# A minibinder for 2-amino-4-hydroxy-6-hydroxymethyldihydropteridine diphosphokinase

A helical arginine, next in sequence to a methionine, is the landmark of this site on 2-amino-4-hydroxy-6-hydroxymethyldihydropteridine diphosphokinase, an enzyme of folate synthesis. The site also takes in a short strand, loops rich in nonpolar residues and a helix carrying both charges. All structures and binding effects described here are inferred by computation, and none has been observed experimentally.

Target: MGVASRRITHLSLGSNLGDREANIRAAVDQLSTELRILQVSSIYETAPLGVVDQPQFFNIALEAETILPPLGLLTRLKEIEEQLGREPSYHWGPRVIDIDIILFGRLHQDTAELVIPHAAMMRRAFVLVPLVEIAPNEVHPVIGLSVSRLLDDVSGRETVRKVKRY

Starting binder: QESESEKRRRFRIYVERLAAKGAKDNPDFSIEDFAKLFDPNSGYAKADDAAFSEEEREIALKVLDELEQ

Folding the sequences together gives this model.
Amino acid sequence: MGVASRRITHLSLGSNLGDREANIRAAVDQLSTELRILQVSSIYETAPLGVVDQPQFFNIALEAETILPPLGLLTRLKEIEEQLGREPSYHWGPRVIDIDIILFGRLHQDTAELVIPHAAMMRRAFVLVPLVEIAPNEVHPVIGLSVSRLLDDVSGRETVRKVKRY
Amino acid sequence: QESESEKRRRFRIYVERLAAKGAKDNPDFSIEDFAKLFDPNSGYAKADDAAFSEEEREIALKVLDELEQ
């Protein structure tokens, strides 16, 4: 009997440094070596949080199957971020690539090591807009609302616009 | 510029709207489960990029308590 089971996860990827599309595609290519990529949203452009003068982010959402447990996935995501962002800024600034776990099936977990669903997802239009394209009916396991219902009440939706299909 | 009073009112309405939608859409919805997102001791409050400020969490818990009456 196999111990590892396949789980569905939803990730948010963002880049606001260099060739933003190339950075995102490189991250997806790296993810595909361990995950089965099922869907990738269009590429959206959004304003960065907290810093007005930074380049705008490209953001996507993706859906994948994984046999990795949540902490194993987190570890792998951090490795990919490091590999692609070989020379990170010494202070908060442009990011080569950010990869966040948004949902891990219906799992809810609030530990020091990892919080699932993502703690900020319900307030972030740049997470919800790409995610609704590929997973409108996925449910936030704590509140029981779908992604599309969360999007109805999020502020800043007008600042997130589709740039191109993936 | 929006005053602090206006910001607090807008956030209260936001919490009320989400609770109403949860109750309408989810037959298992409970105020208690929703309130977990605002618990100051939860991982949701302690995350590096937490969604809600301490004041917002306090407002939300008060709103949810009032709705549970």

The binder has 69 residues, so any higher number, such as that of the arginine R123, belongs to the target. Each step makes two edits to the current lead, the best design so far, and they are carried forward only if the variant replaces it.

## Around M122 and the V142 loop

Step 1 combines Y14→K and D33→Y. Y14, on binder helix 1, rests against target D153, while D33 on helix 2 grazes V142. The result is a large predicted loss. The variant has no reliable placement on the target, so there are no contacts to show which edit is responsible.

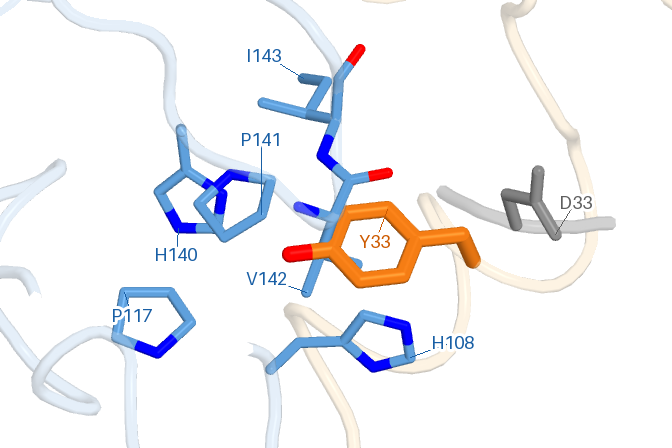
D33→Y near H140, V142 and I143, overlaid on the earlier pose, with the old side chain gray, the new one orange and target residues blue. Dashes in these pictures mark polar contacts in a single prediction; the description keeps to bonds found in a majority of the models.

Step 2 makes L37→F and E56→W. L37 on helix 2 lies against M122, H140 and V142, and E56 on helix 4 forms a salt bridge with R123. The pair is predicted to impair binding severely, and no dependable pose emerges. Tryptophan cannot supply the charge that pairs with R123, which is one possible cause.

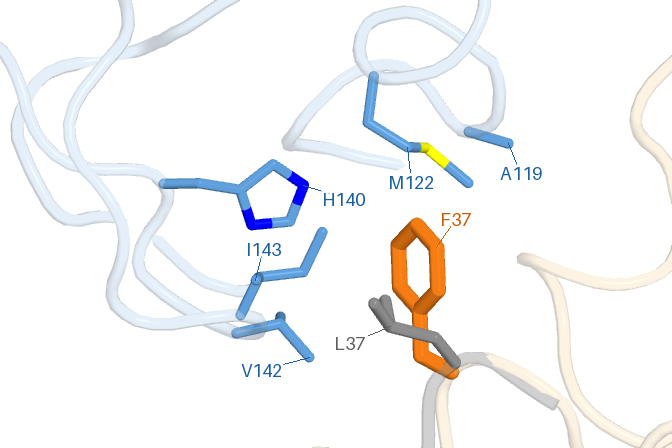
L37→F among A119, M122, H140, V142 and I143.

Step 3 pairs L37→F, at the same nonpolar patch, with F29→W, where the loop phenylalanine just reaches I143. This variant underperforms by a wide margin in silico, again without a settled pose. Enlarging both side chains may crowd the V142 loop, though their effects cannot be separated.

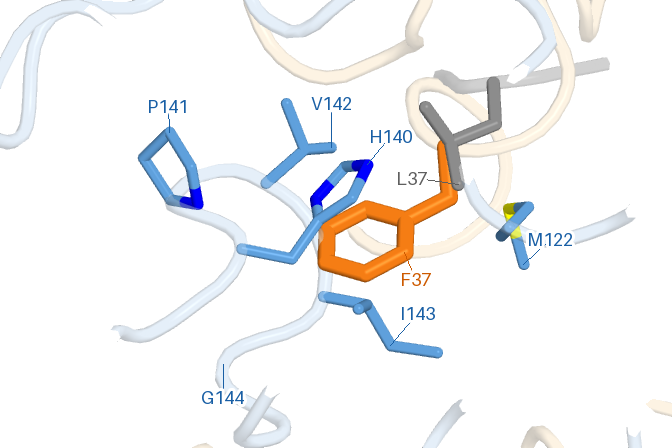
L37→F overlaid on the earlier pose, near M122, H140, V142 and I143.

## The edges of the interface

Step 4 introduces G22→A and K36→R. G22 on helix 1 only brushes L145, and K36 on helix 2 has no steady partner. The edits bring a predicted gain, and this variant becomes the current lead. A22 nestles against I143 and L145 and R36 forms a salt bridge with D110, although the K21–D152 and L37–H140 contacts lapse. Alanine probably fills a small gap while favoring the helix, and arginine's broad charged tip is well suited to a carboxylate. Either edit could account for the gain.

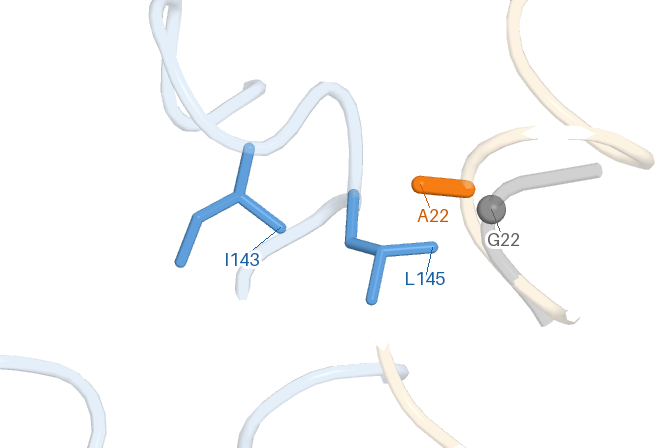
G22→A beside I143 and L145.

Step 5 tests D25→Y and D49→G. D25 on helix 1 touches L145 and pairs with R149, while the loop residue D49 pairs with R124 but sits near the like charge of D100. The variant is expected to be a much weaker binder. Y25 scarcely reaches L145 and R149, G49 has no steady contact, and the R17–D153 salt bridge disappears. Leaving these target arginines without their acidic partners likely outweighs some new contacts along helix 1.

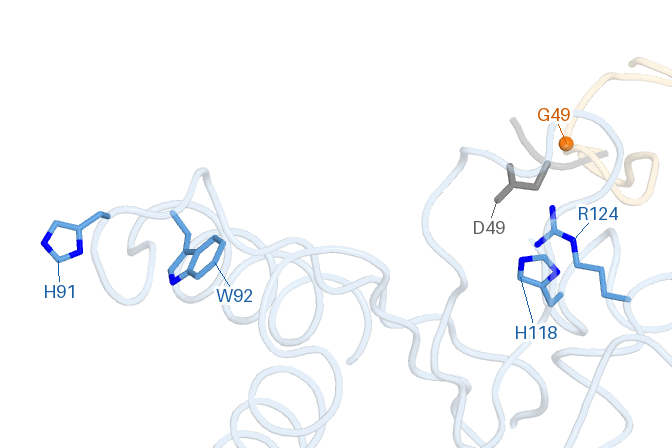
D49→G with H91, W92, H118 and R124.

Step 6 makes D28→G in a loop and E54→P near the start of helix 4, replacing residues with no steady target contact. The variant outperforms the current lead in silico and takes its place. The new residues make no steady contact either, but Y14 gains a hydrogen bond to the M122 backbone, L37 regains H140 and A47 meets V115. Meanwhile L18 leaves D153, and Y44 loses V142 and its hydrogen bond to I116. The benefit is presumably indirect, since glycine eases tight turns and proline often suits the start of a helix.

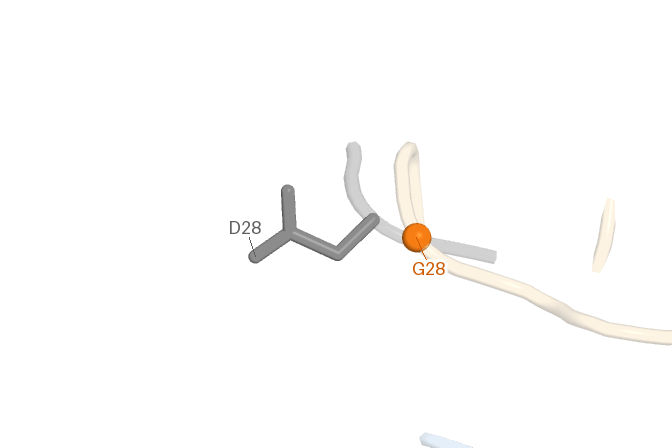
D28→G, with no target residue close enough to be drawn.

## R123 and the neighboring nonpolar patch

Step 7 combines A51→S and E56→D. The loop residue A51 lies against A120 and hydrogen-bonds to R123 through the backbone, while E56 pairs with R123. The edits are predicted to be strongly deleterious, leaving no trustworthy pose. Aspartate keeps the charge but may be too short for the salt bridge, and serine may be too polar for the spot beside A120.

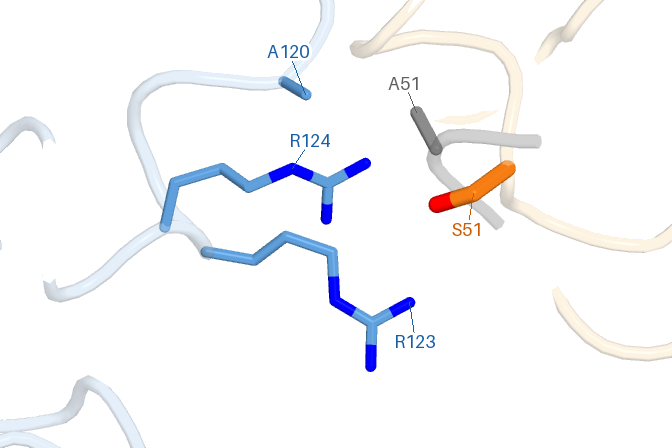
A51→S overlaid on the earlier pose, near A120, R123 and R124.

Step 8 brings D33→L together with L37→F. D33 skims V142, and L37 contacts M122, H140, V142 and I143. This combination is predicted to improve binding and becomes the current lead. F37 gives up I143 but spreads across P117, A119, M122, H140 and V142, with L33 lightly touching H108 and V142. F29 settles against I143, and Y44 recovers its hydrogen bond to the I116 backbone. The ring appears to cover the patch more fully than leucine does. Given steps 2 and 3, either the partner edits there cause the losses, or F37 needs the setting provided by L33 or the edits already adopted.

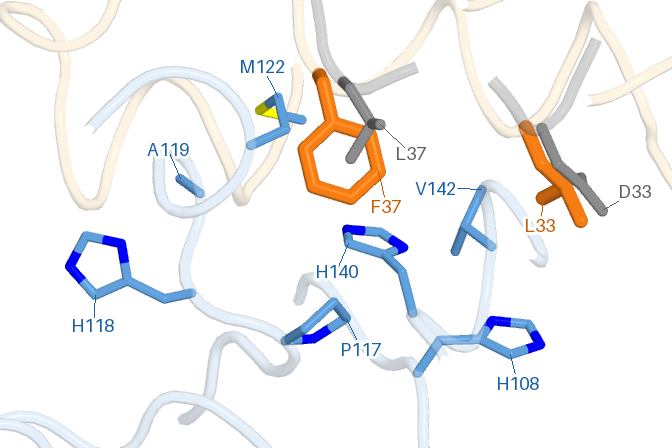
L37→F and D33→L beside H108, P117, A119, M122, H140 and V142.

## The flanks, from D153 to D110

Step 9 makes Y14→Q and F29→L. Y14 hydrogen-bonds to the M122 backbone and leans on D153, while F29 sits against I143. A large loss is predicted, and the pose becomes uncertain. Glutamine, like lysine in step 1, may lack tyrosine's combination of a flat ring and a far-reaching hydroxyl. Position 29 could be equally responsible, as both larger and smaller replacements appear in predicted losses.

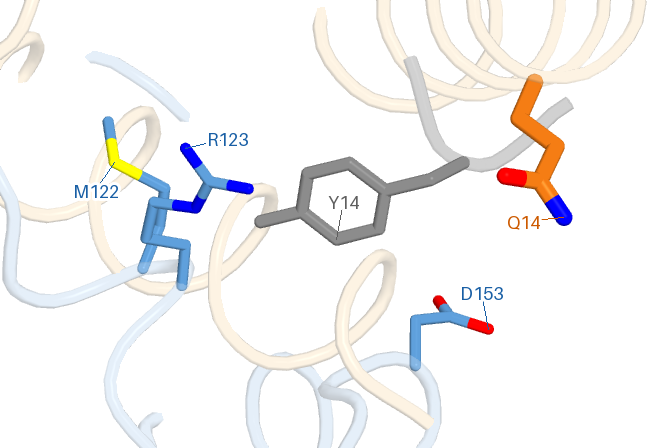
Y14→Q overlaid on the earlier pose, near M122, R123 and D153.

Step 10 tests F11→H and R36→Q. F11 on helix 1 is in marginal contact with R123, and R36 pairs with D110. The variant falls far behind the current lead in silico. H11 has no steady partner, and Q36 only grazes D110. The missing salt bridge is a plausible cause, consistent with step 4, though histidine may also disturb the binder's own packing.

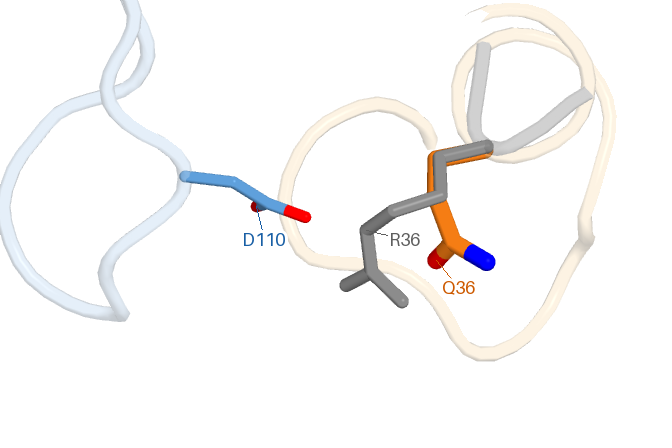
R36→Q opposite D110.

Step 11 introduces K21→D and F34→M. K21 on helix 1 touches L145 and pairs with D153, close to the like charge of R149, while F34 on helix 2 rests on I143. The variant is expected to be a weaker binder. D21 forms a salt bridge with R149, and M34 keeps I143 and adds a backbone-to-backbone hydrogen bond with V142. However, position 21 no longer pairs with D153, and the D25–R149, Y14–M122 and A22–I143 contacts go. Reversing the charge seems to take R149 away from D25, for no net gain in pairing.

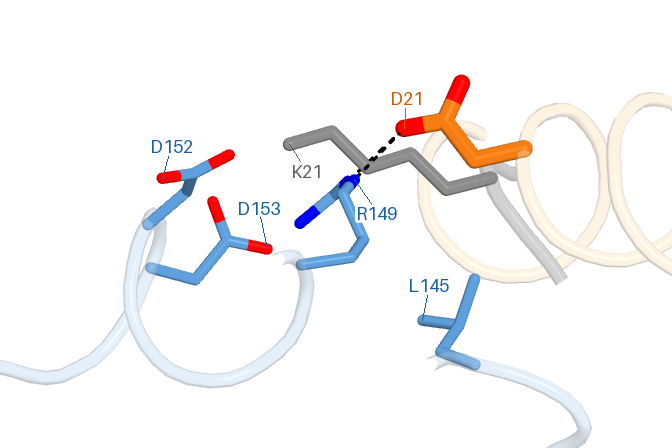
K21→D among L145, R149, D152 and D153.

## The central patch and the V115 strand

Step 12 pairs F37→T with E56→M. F37 covers the patch from P117 to V142, and E56 holds R123. Binding is predicted to suffer greatly, and no reliable complex is obtained. A small, branched threonine probably leaves the patch underfilled, while methionine offers R123 no countercharge.

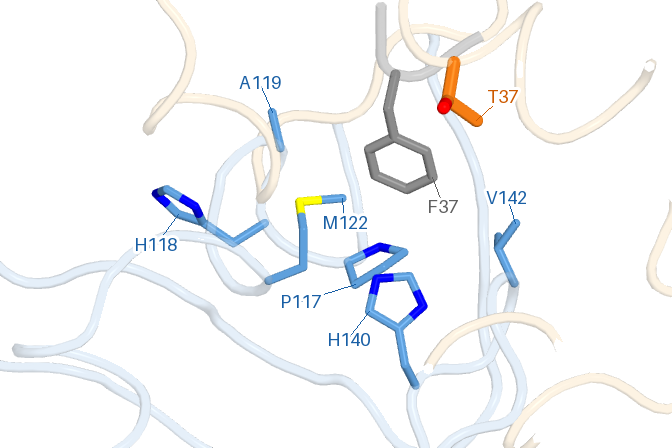
F37→T overlaid on the earlier pose, near P117, A119, M122, H140 and V142.

Step 13 makes D25→E and Y44→S. D25 pairs with R149, while Y44 on helix 3 lies across D110, V115 and A119 and hydrogen-bonds to the I116 backbone. The predicted loss is large. E25 preserves the salt bridge and also touches L145, but S44 barely reaches the tyrosine's former neighbors and lacks its hydrogen bond. A47 loses V115 as well. This pattern points to removal of the tyrosine as the likelier cause.

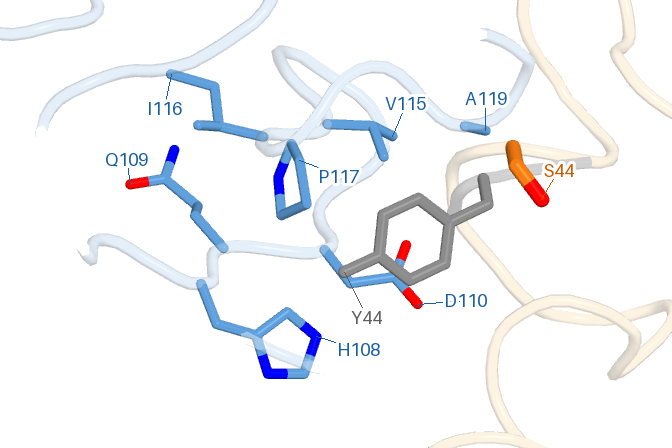
Y44→S beside D110, V115, I116 and A119.

## The charged rim and its aromatic neighbors

Step 14 combines S42→R and E56→Q. The loop residue S42 brushes D110, and E56 pairs with R123. The variant badly underperforms in silico and yields no credible pose. Glutamine has nearly the shape of glutamate, which suggests that the charge matters, although a bulky R42 could also interfere.

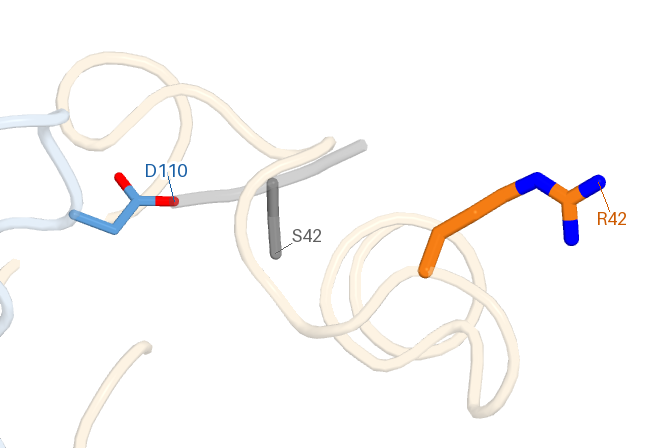
S42→R overlaid on the earlier pose, near D110.

Step 15 tests K21→H and F52→S. K21 touches L145 and pairs with D153 near R149, and the loop residue F52 lies against M122 and R123. These edits are predicted to be highly deleterious. H21 rests on R149 without a salt bridge, S52 has no steady contact, and the R17–D153 pair and N26's hydrogen bond to I143 are lost. Uncovering M122 and R123 is probably costly, and histidine, like aspartate in step 11, leaves D153 without its lysine.

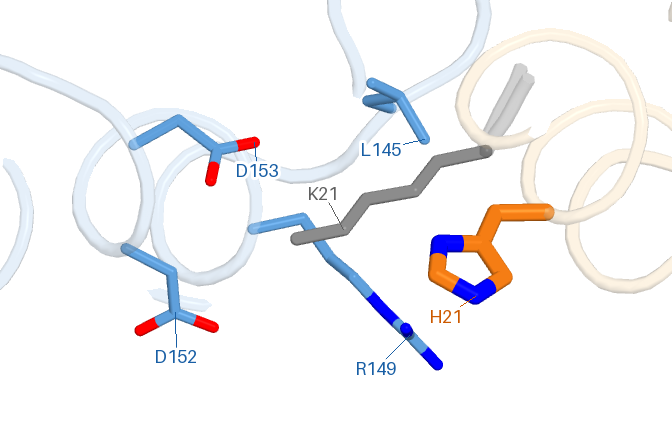
K21→H among L145, R149, D152 and D153.

Step 16 makes F11→L and E56→V, where F11 grazes R123 and E56 forms a salt bridge with it. The variant is expected to bind far more weakly, and its placement is unresolved. Every replacement of E56 accompanies a lost pose, which implicates the salt bridge, although none is tested alone.

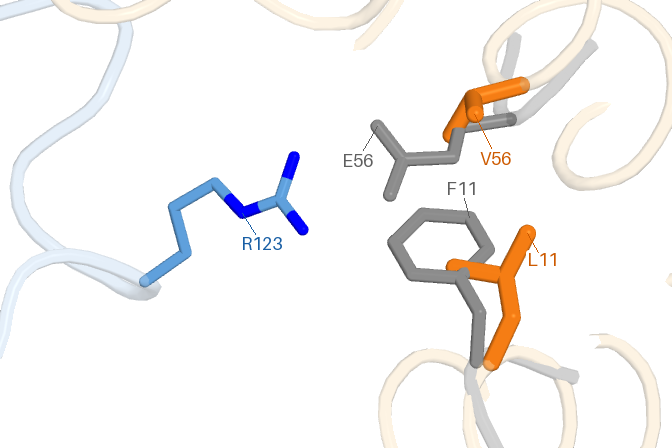
E56→V and F11→L overlaid on the earlier pose, near R123.

Step 17 introduces F34→Y and Y44→H. F34 contacts I143, while Y44 spans D110, V115 and A119 and bonds to the I116 backbone. The pair is predicted to impair binding sharply, with no dependable pose. Histidine, like serine, may be too short to reach I116, and a hydroxyl at position 34 may fit poorly in nonpolar surroundings.

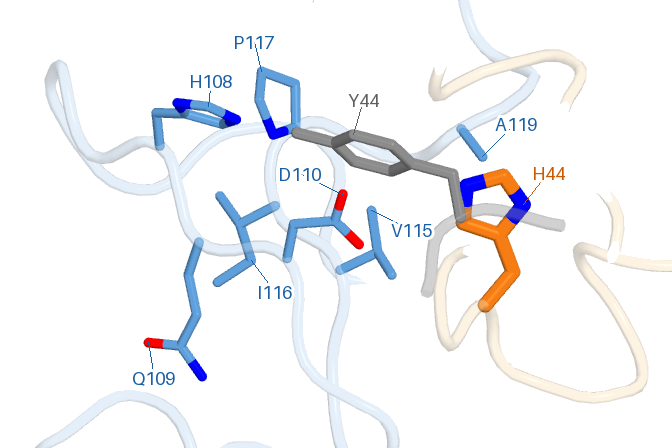
Y44→H overlaid on the earlier pose, near D110, V115, I116 and A119.

## The interface as a whole

The best design is the lead from step 8, carrying G22→A, D28→G, D33→L, K36→R, L37→F and E54→P. It far outperforms the starting binder in silico, and its interface is modelled with confidence.

Final binder: QESESEKRRRFRIYVERLAAKAAKDNPGFSIELFARFFDPNSGYAKADDAAFSPEEREIALKVLDELEQ

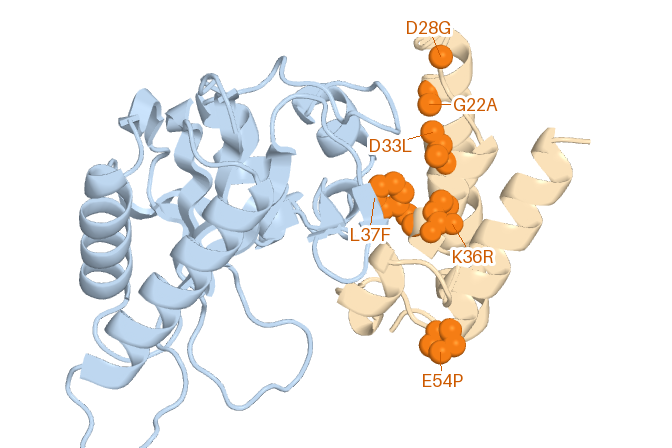
The final complex, with the target pale blue, the binder pale orange and side chains that differ from the start shown as orange spheres.

Because the edits come in pairs, preferences at single positions remain inferences. At the center, the predictions favor large side chains: F37, alongside L33, over the patch around M122 and V142, F52 against M122 and R123, and tyrosines at 14 and 44 that reach the backbones of M122 and I116. Target I143 is best served by nonpolar neighbors, here A22, F29 and F34.

Around the rim, they favor complementary charges: a full-length glutamate at 56 for R123, an acid at 25 for R149, an acid in the loop for R124 (D48 in the final model), arginine at 36 for D110, and R17 and K21 for D153. Away from the target, G28 and P54 are favored as a pair. The edits to avoid are those that shrink the central aromatic residues, neutralize or shorten E56, or trade an established salt bridge for one that competes with a neighbor.